Scientist: What catches my eye on this target is one acidic side chain, a glutamate in a loop whose neighbours are mostly greasy. The target is putative redox-active disulfide protein 2, from Bacteroidales, and the binder is an antibody Fv, heavy chain HC and light chain LC.

Target sequence: MNIMVIGAGCSACSLLYNNTVMAAQELGIDTEIVFEHDISKGLAYEVLQLPALIINDKVAAYGKDLSVDKVKKILEEYV

Starting design: VH: EVQLQQSGAELVKPGASVKLSCTASGFTSTLALFHWVKQRPEQGLEWIGRIYLYDGKTKYDPKFQGKATITADTSSNSAYLQLSSLTSEDTAVYYCSRNDLFDPGWYWGQGTLVTVSA VL: DIQMTQSPSSLSASLGGKVTITCKASQDIRNFIAWYQHKPGKGPRLLIHYLDSLQPGIPSRFSGSGSGRDYSFSISNLEPEDIATYYCLQGYGIFTFGGGTKLEIK

Colleague: That glutamate is E46, and V47, L48, Q49 and L50 follow it. Numbering runs straight along each chain, and a residue without HC or LC is the target's. Everything said here about binding, structures and outcomes alike, is computed, not measured. In the starting model HC K59 forms a salt bridge with E46, HC L101 lies along V47, L48 and L50, LC F32 covers V59, A60 and Y62, and LC R30 pairs with E77.

Scientist: The first step is HC P104->N, in CDR-H3. What does it do?

Colleague: It is level with the current lead by the score, so the starting design stays. HC P104 only grazes the target's Q49, while HC N104 hydrogen-bonds to it. One polar contact at the edge of the site seems to add little by itself.

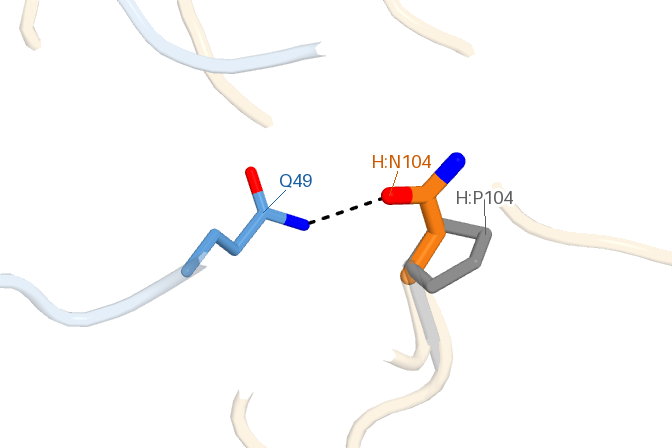
HC P104->N beside the target's Q49, with the old side chain in gray, the new one in orange and the target in blue. These views use one predicted model apiece and draw its polar contacts as dashes; the text goes by what most predictions agree on, which may be fewer bonds.

Scientist: Next, LC Y92->H, in CDR-L3?

Colleague: No real difference by the score, and the substitution is not carried forward. LC Y92 rests on the target's K58 and hydrogen-bonds to it through its own backbone. LC H92 keeps no steady contact, so the touch on K58 looks expendable in the prediction.

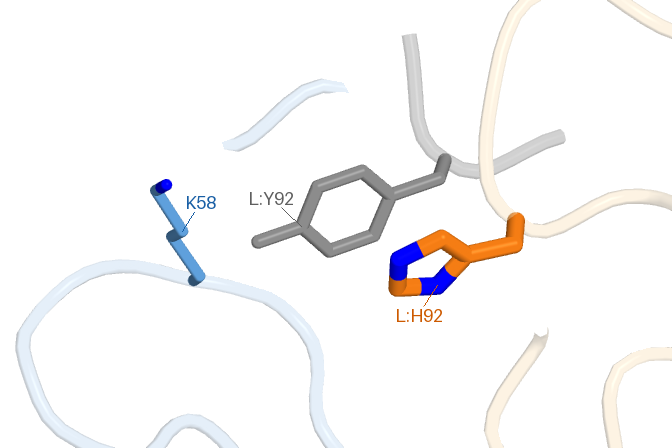
LC Y92->H and the target's K58.

Scientist: Then HC L101->R, in the middle of CDR-H3?

Colleague: Far inferior by the score; the current lead stands. HC L101 sits against V47, L48 and L50 and pairs backbone to backbone with L50. With arginine, the model no longer places the binder with any certainty. The likely reason is charge: arginine brings a positive group to a spot lined by nonpolar side chains.

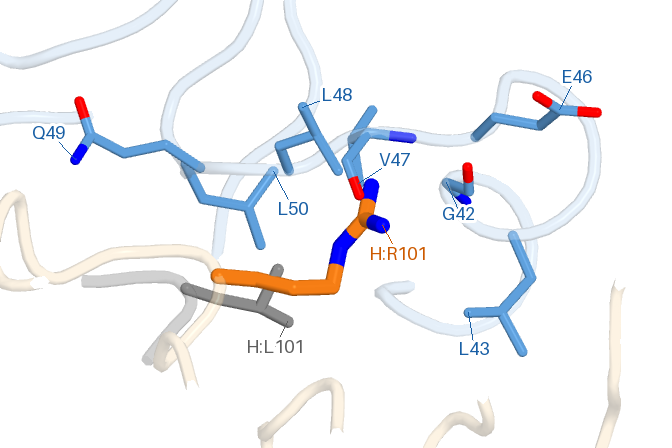
HC L101->R, the variant laid onto the earlier design's pose, with the target's G42, L43, E46, V47, L48, Q49 and L50.

Scientist: And HC D103->N, two residues further along?

Colleague: It ties with the current lead by the score, and the lead is unchanged. Neither HC D103 nor HC N103 has a steady contact with the target, which fits the flat result. Removing a charge here appears to be neutral.

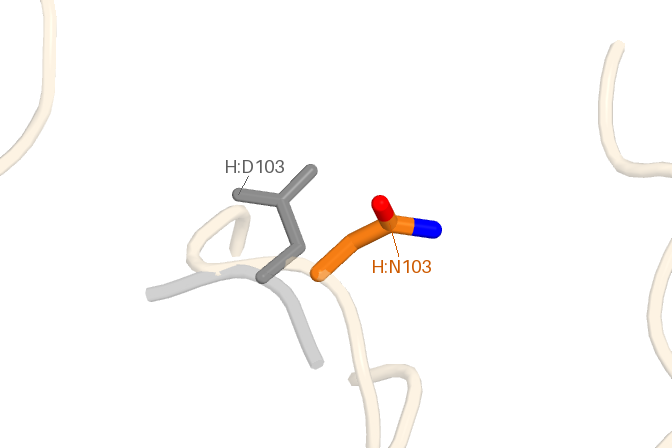
HC D103->N, with no target residue close enough to be drawn.

Scientist: Now a paired step, HC L101->A/LC F32->D. The second position is in CDR-L1.

Colleague: The pair is far inferior by the score and is dropped. HC L101 has the leucine contacts already described, and LC F32 covers V59, A60 and Y62. The variant has no reliable predicted placement. Alanine offers less nonpolar surface and aspartate puts a charge against nonpolar residues, but this step can't divide the loss between them.

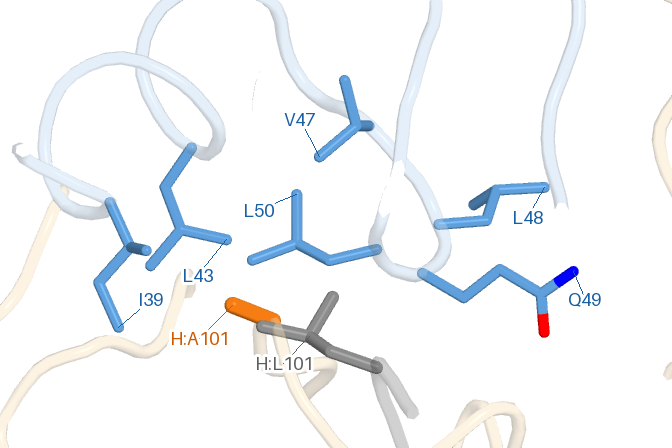
HC L101->A, with the target's I39, L43, V47, L48, Q49 and L50.

Scientist: What about LC Y50->S/LC G91->Q, in CDR-L2 and CDR-L3?

Colleague: This pair is superior by the score and becomes the current lead. LC Y50 only brushes A60, A61, Y62 and I74, and LC S50 has no steady contact. LC G91 touches nothing, whereas LC Q91 settles against L48. That new contact may help, though the two substitutions aren't tested apart.

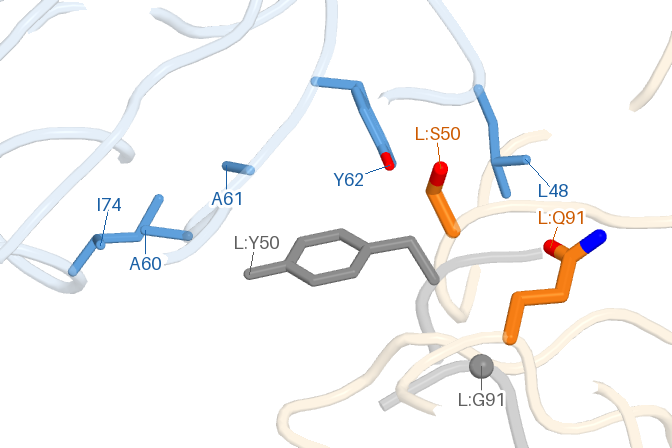
LC Y50->S and LC G91->Q, with the target's L48, A60, A61, Y62 and I74.

Scientist: On that lead, HC L101->S/LC F95->N?

Colleague: Far inferior by the score, so neither is kept. HC L101 lies on L48 and L50 and holds its backbone pairing with L50, and LC F95 also leans on L48. Afterwards the binder's position is uncertain in the model. Both substitutions swap a nonpolar side chain for a small polar one beside leucines, a plausible cause that leaves their shares unknown.

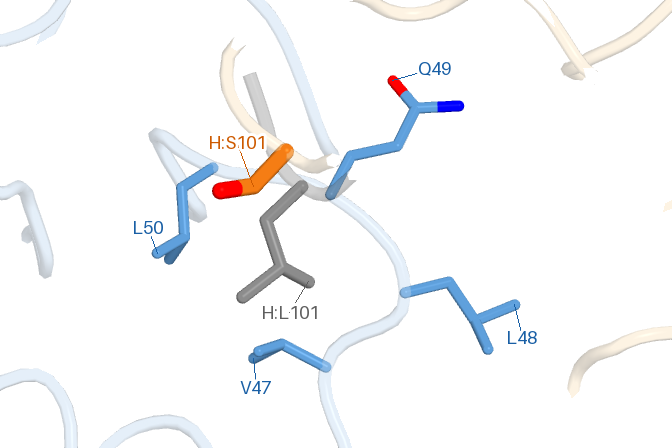
HC L101->S, the variant laid onto the earlier design's pose, with the target's V47, L48, Q49 and L50.

Scientist: Next is HC Y52->D/HC D100->Y, in CDR-H2 and CDR-H3.

Colleague: By the score it is far inferior, and the current lead holds. HC Y52 rests on L43, and its side chain hydrogen-bonds to the backbone of V47. HC D100 has no steady contact to lose. The variant isn't placed with confidence. An acid at HC 52 may suit the E46 side of the site badly, since like charges repel, but HC D100->Y could also contribute.

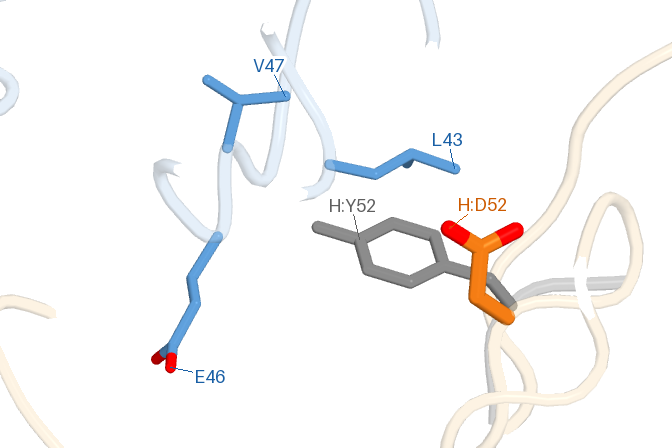
HC Y52->D, the variant laid onto the earlier design's pose, with the target's L43, E46 and V47.

Scientist: And HC L101->F/HC F102->V, neighbours in CDR-H3?

Colleague: Inferior by the score, though not drastically, and not adopted. Oddly, HC F101 reaches more of the target than leucine does: G42, L43, V47, L48 and L50, with the backbone pairing to L50 intact. HC F102 lies on A8, C10 and L50, but HC V102 merely skims I39 and L50, and HC K59 no longer rests on E46. The smaller valine may cost more than the phenylalanine gains; the step can't prove it.

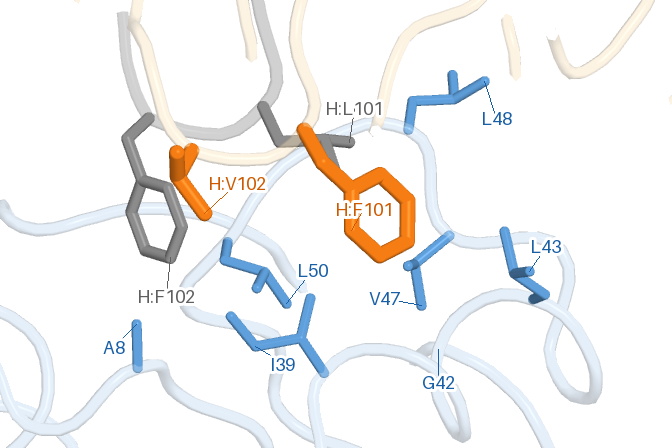
HC L101->F and HC F102->V, with the target's A8, I39, G42, L43, V47, L48 and L50.

Scientist: Back in CDR-H2, HC Y52->R by itself?

Colleague: It is superior by the score and is the new current lead. The tyrosine's contacts with L43 and the V47 backbone give way to a side-chain hydrogen bond to the L43 backbone and a salt bridge with E46. HC R50 now pairs with E46 too and HC L31 lies on L43, while HC K59 gives up its packing against E46. Opposite charge is the likely advantage: arginine can answer the glutamate, and tyrosine can't.

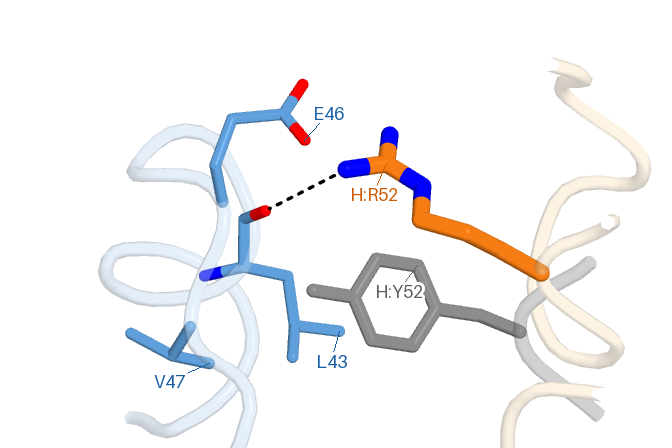
HC Y52->R, with the target's L43, E46 and V47.

Scientist: Then HC Y54->E/LC R30->S, in CDR-H2 and CDR-L1?

Colleague: Far inferior by the score, and the lead stays put. HC E54 still rests on L43 as the tyrosine does. LC R30, however, has a salt bridge with E77 and a hydrogen bond to Y78, and LC S30 keeps neither. Nearby, HC R52 loses its salt bridge with E46. Serine has no charge to offer E77, which probably hurts, but the new acid at HC 54 can't be cleared of blame.

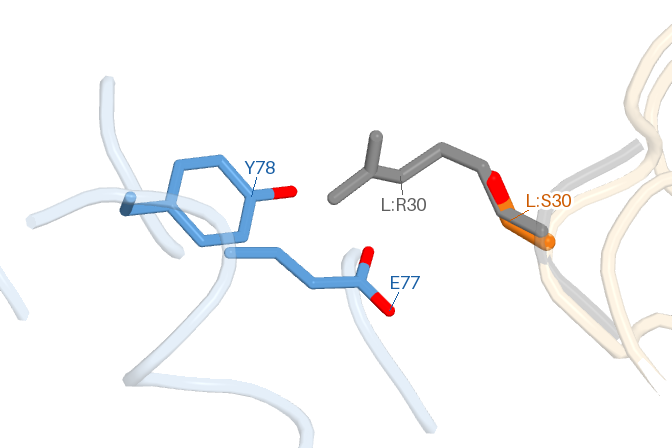
LC R30->S, with the target's E77 and Y78.

Scientist: Now HC P104->N/LC S50->Y. One is seen before, and the other brings back the starting residue.

Colleague: Together they are superior by the score, and both go into the current lead. HC N104 now lies on Q49 and L50, and its side chain hydrogen-bonds to the L50 backbone. LC Y50 covers A61 and Y62, where serine only brushes Y62. There are costs: HC R52 loses its salt bridge with E46, and HC L101 its backbone pairing with L50. The added contacts at both positions may outweigh that. HC P104->N is neutral alone in the starting design, so its value may depend on its surroundings, and the pair is not separated here.

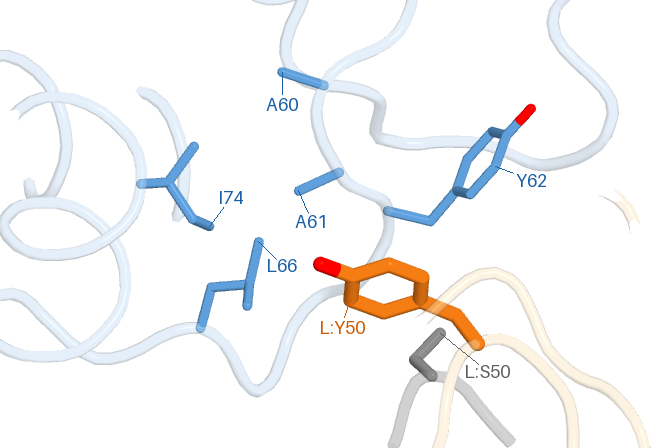
LC S50->Y, with the target's A60, A61, Y62, L66 and I74.

Scientist: What of HC R50->K/LC F32->Y? Both look conservative.

Colleague: They are far inferior by the score nonetheless, and neither is kept. HC R50 forms a salt bridge with E46, and LC F32 covers V59, A60, A61 and Y62. The variant's placement is unsure. Lysine keeps the positive charge, so charge alone doesn't explain the drop. Tyrosine's added hydroxyl may be unwelcome among nonpolar neighbours, but which substitution does the harm is open.

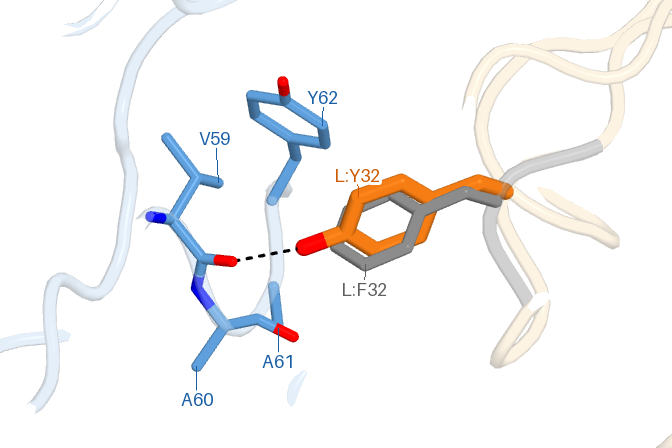
LC F32->Y, with the target's V59, A60, A61 and Y62.

Scientist: And HC Y54->L/LC F32->R?

Colleague: Again far inferior by the score; the lead is unchanged. HC Y54 rests on L43, and LC F32 has the contacts just given. No dependable placement comes out of the model. A charged arginine facing V59, A60 and A61 is a likely problem, while the part played by HC Y54->L stays unknown.

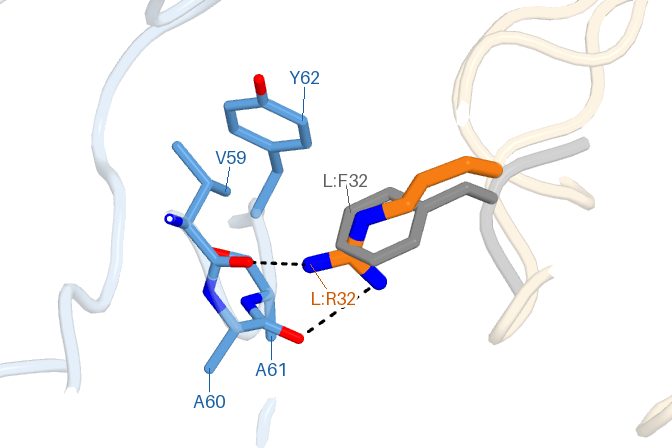
LC F32->R, with the target's V59, A60, A61 and Y62.

Scientist: Next, LC R30->K/LC Y50->I?

Colleague: By the score this is far inferior, and it is rejected. LC K30 keeps the salt bridge with E77 but loses the hydrogen bond to Y78. LC I50 still touches Y62 but not A61. On the heavy chain, HC L101 leaves G42 and HC N104 leaves L50. These losses look modest for so large a drop, so the contacts explain it only in part.

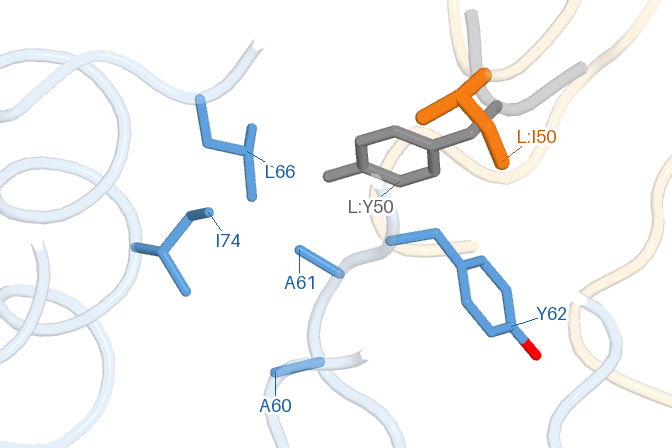
LC Y50->I, with the target's A60, A61, Y62, L66 and I74.

Scientist: And HC L31->Y, alone, in CDR-H1?

Colleague: It is inferior by the score, so leucine remains. HC L31 lies against I39, S40 and L43, but HC Y31 only against L43. HC L101 regains its backbone pairing with L50 and HC F102 reaches I39 and L50, yet HC L101 gives up G42, L43 and Q49. The bulkier, more polar tyrosine seems a poorer match for this patch.

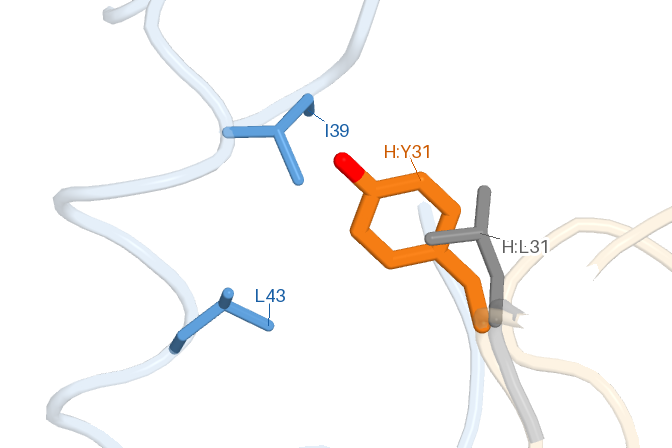
HC L31->Y, the old binder laid onto the new pose, with the target's I39 and L43.

Scientist: So which design comes out on top?

Colleague: The one set by HC P104->N/LC S50->Y. It differs from the start by HC Y52->R, HC P104->N and LC G91->Q, with LC Y50 back in place, and it is far superior to the start by the score.

Final design: VH: EVQLQQSGAELVKPGASVKLSCTASGFTSTLALFHWVKQRPEQGLEWIGRIRLYDGKTKYDPKFQGKATITADTSSNSAYLQLSSLTSEDTAVYYCSRNDLFDNGWYWGQGTLVTVSA VL: DIQMTQSPSSLSASLGGKVTITCKASQDIRNFIAWYQHKPGKGPRLLIHYLDSLQPGIPSRFSGSGSGRDYSFSISNLEPEDIATYYCLQQYGIFTFGGGTKLEIK

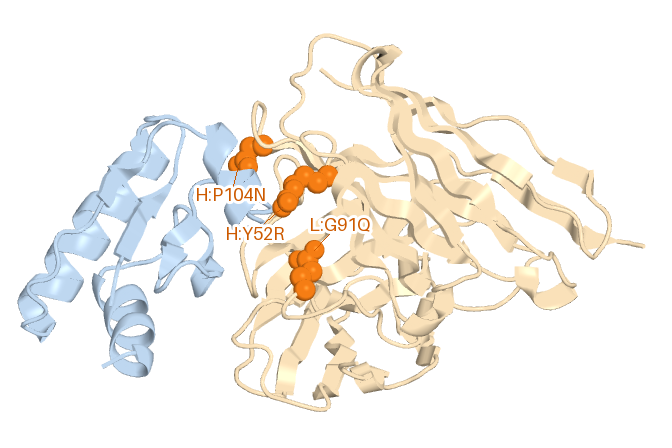
The whole final complex, target in pale blue and binder in pale orange, with the side chains that differ from the start as orange spheres.

Scientist: What does this target want from a binder, then?

Colleague: The predictions favor a nonpolar centre with charges matched around it. HC 101 faces the V47 to L50 stretch and favors leucine. Arginine fails there alone; alanine, serine and phenylalanine also lose, but always with a partner. HC L31 is favored over tyrosine against I39, S40 and L43.

On the light chain, phenylalanine is favored at LC 32, against V59, A60, A61 and Y62. Aspartate, tyrosine and arginine all do far worse, each in a pair.

Around E46, the predictions favor positive charge. HC Y52->R gains alone, and HC R50 and HC K59 both pair with E46 in the final model, although HC R52 there holds L43 instead. Acids on this side are best avoided, with the caution that both trials of one carry a second substitution. LC R30 suits E77 and Y78; serine and lysine both lose there, again in pairs.

The supporting positions are less certain. HC N104 and LC Y50 are favored together, and LC Q91 arrives in a winning pair. Serine at LC 50 also sits in a winning pair, so that position depends on context. LC Y92 and HC D103 tolerate the one change each is given. And contact count is a poor guide by itself: HC F101 touches more of the target, in a design that is still predicted to be worse.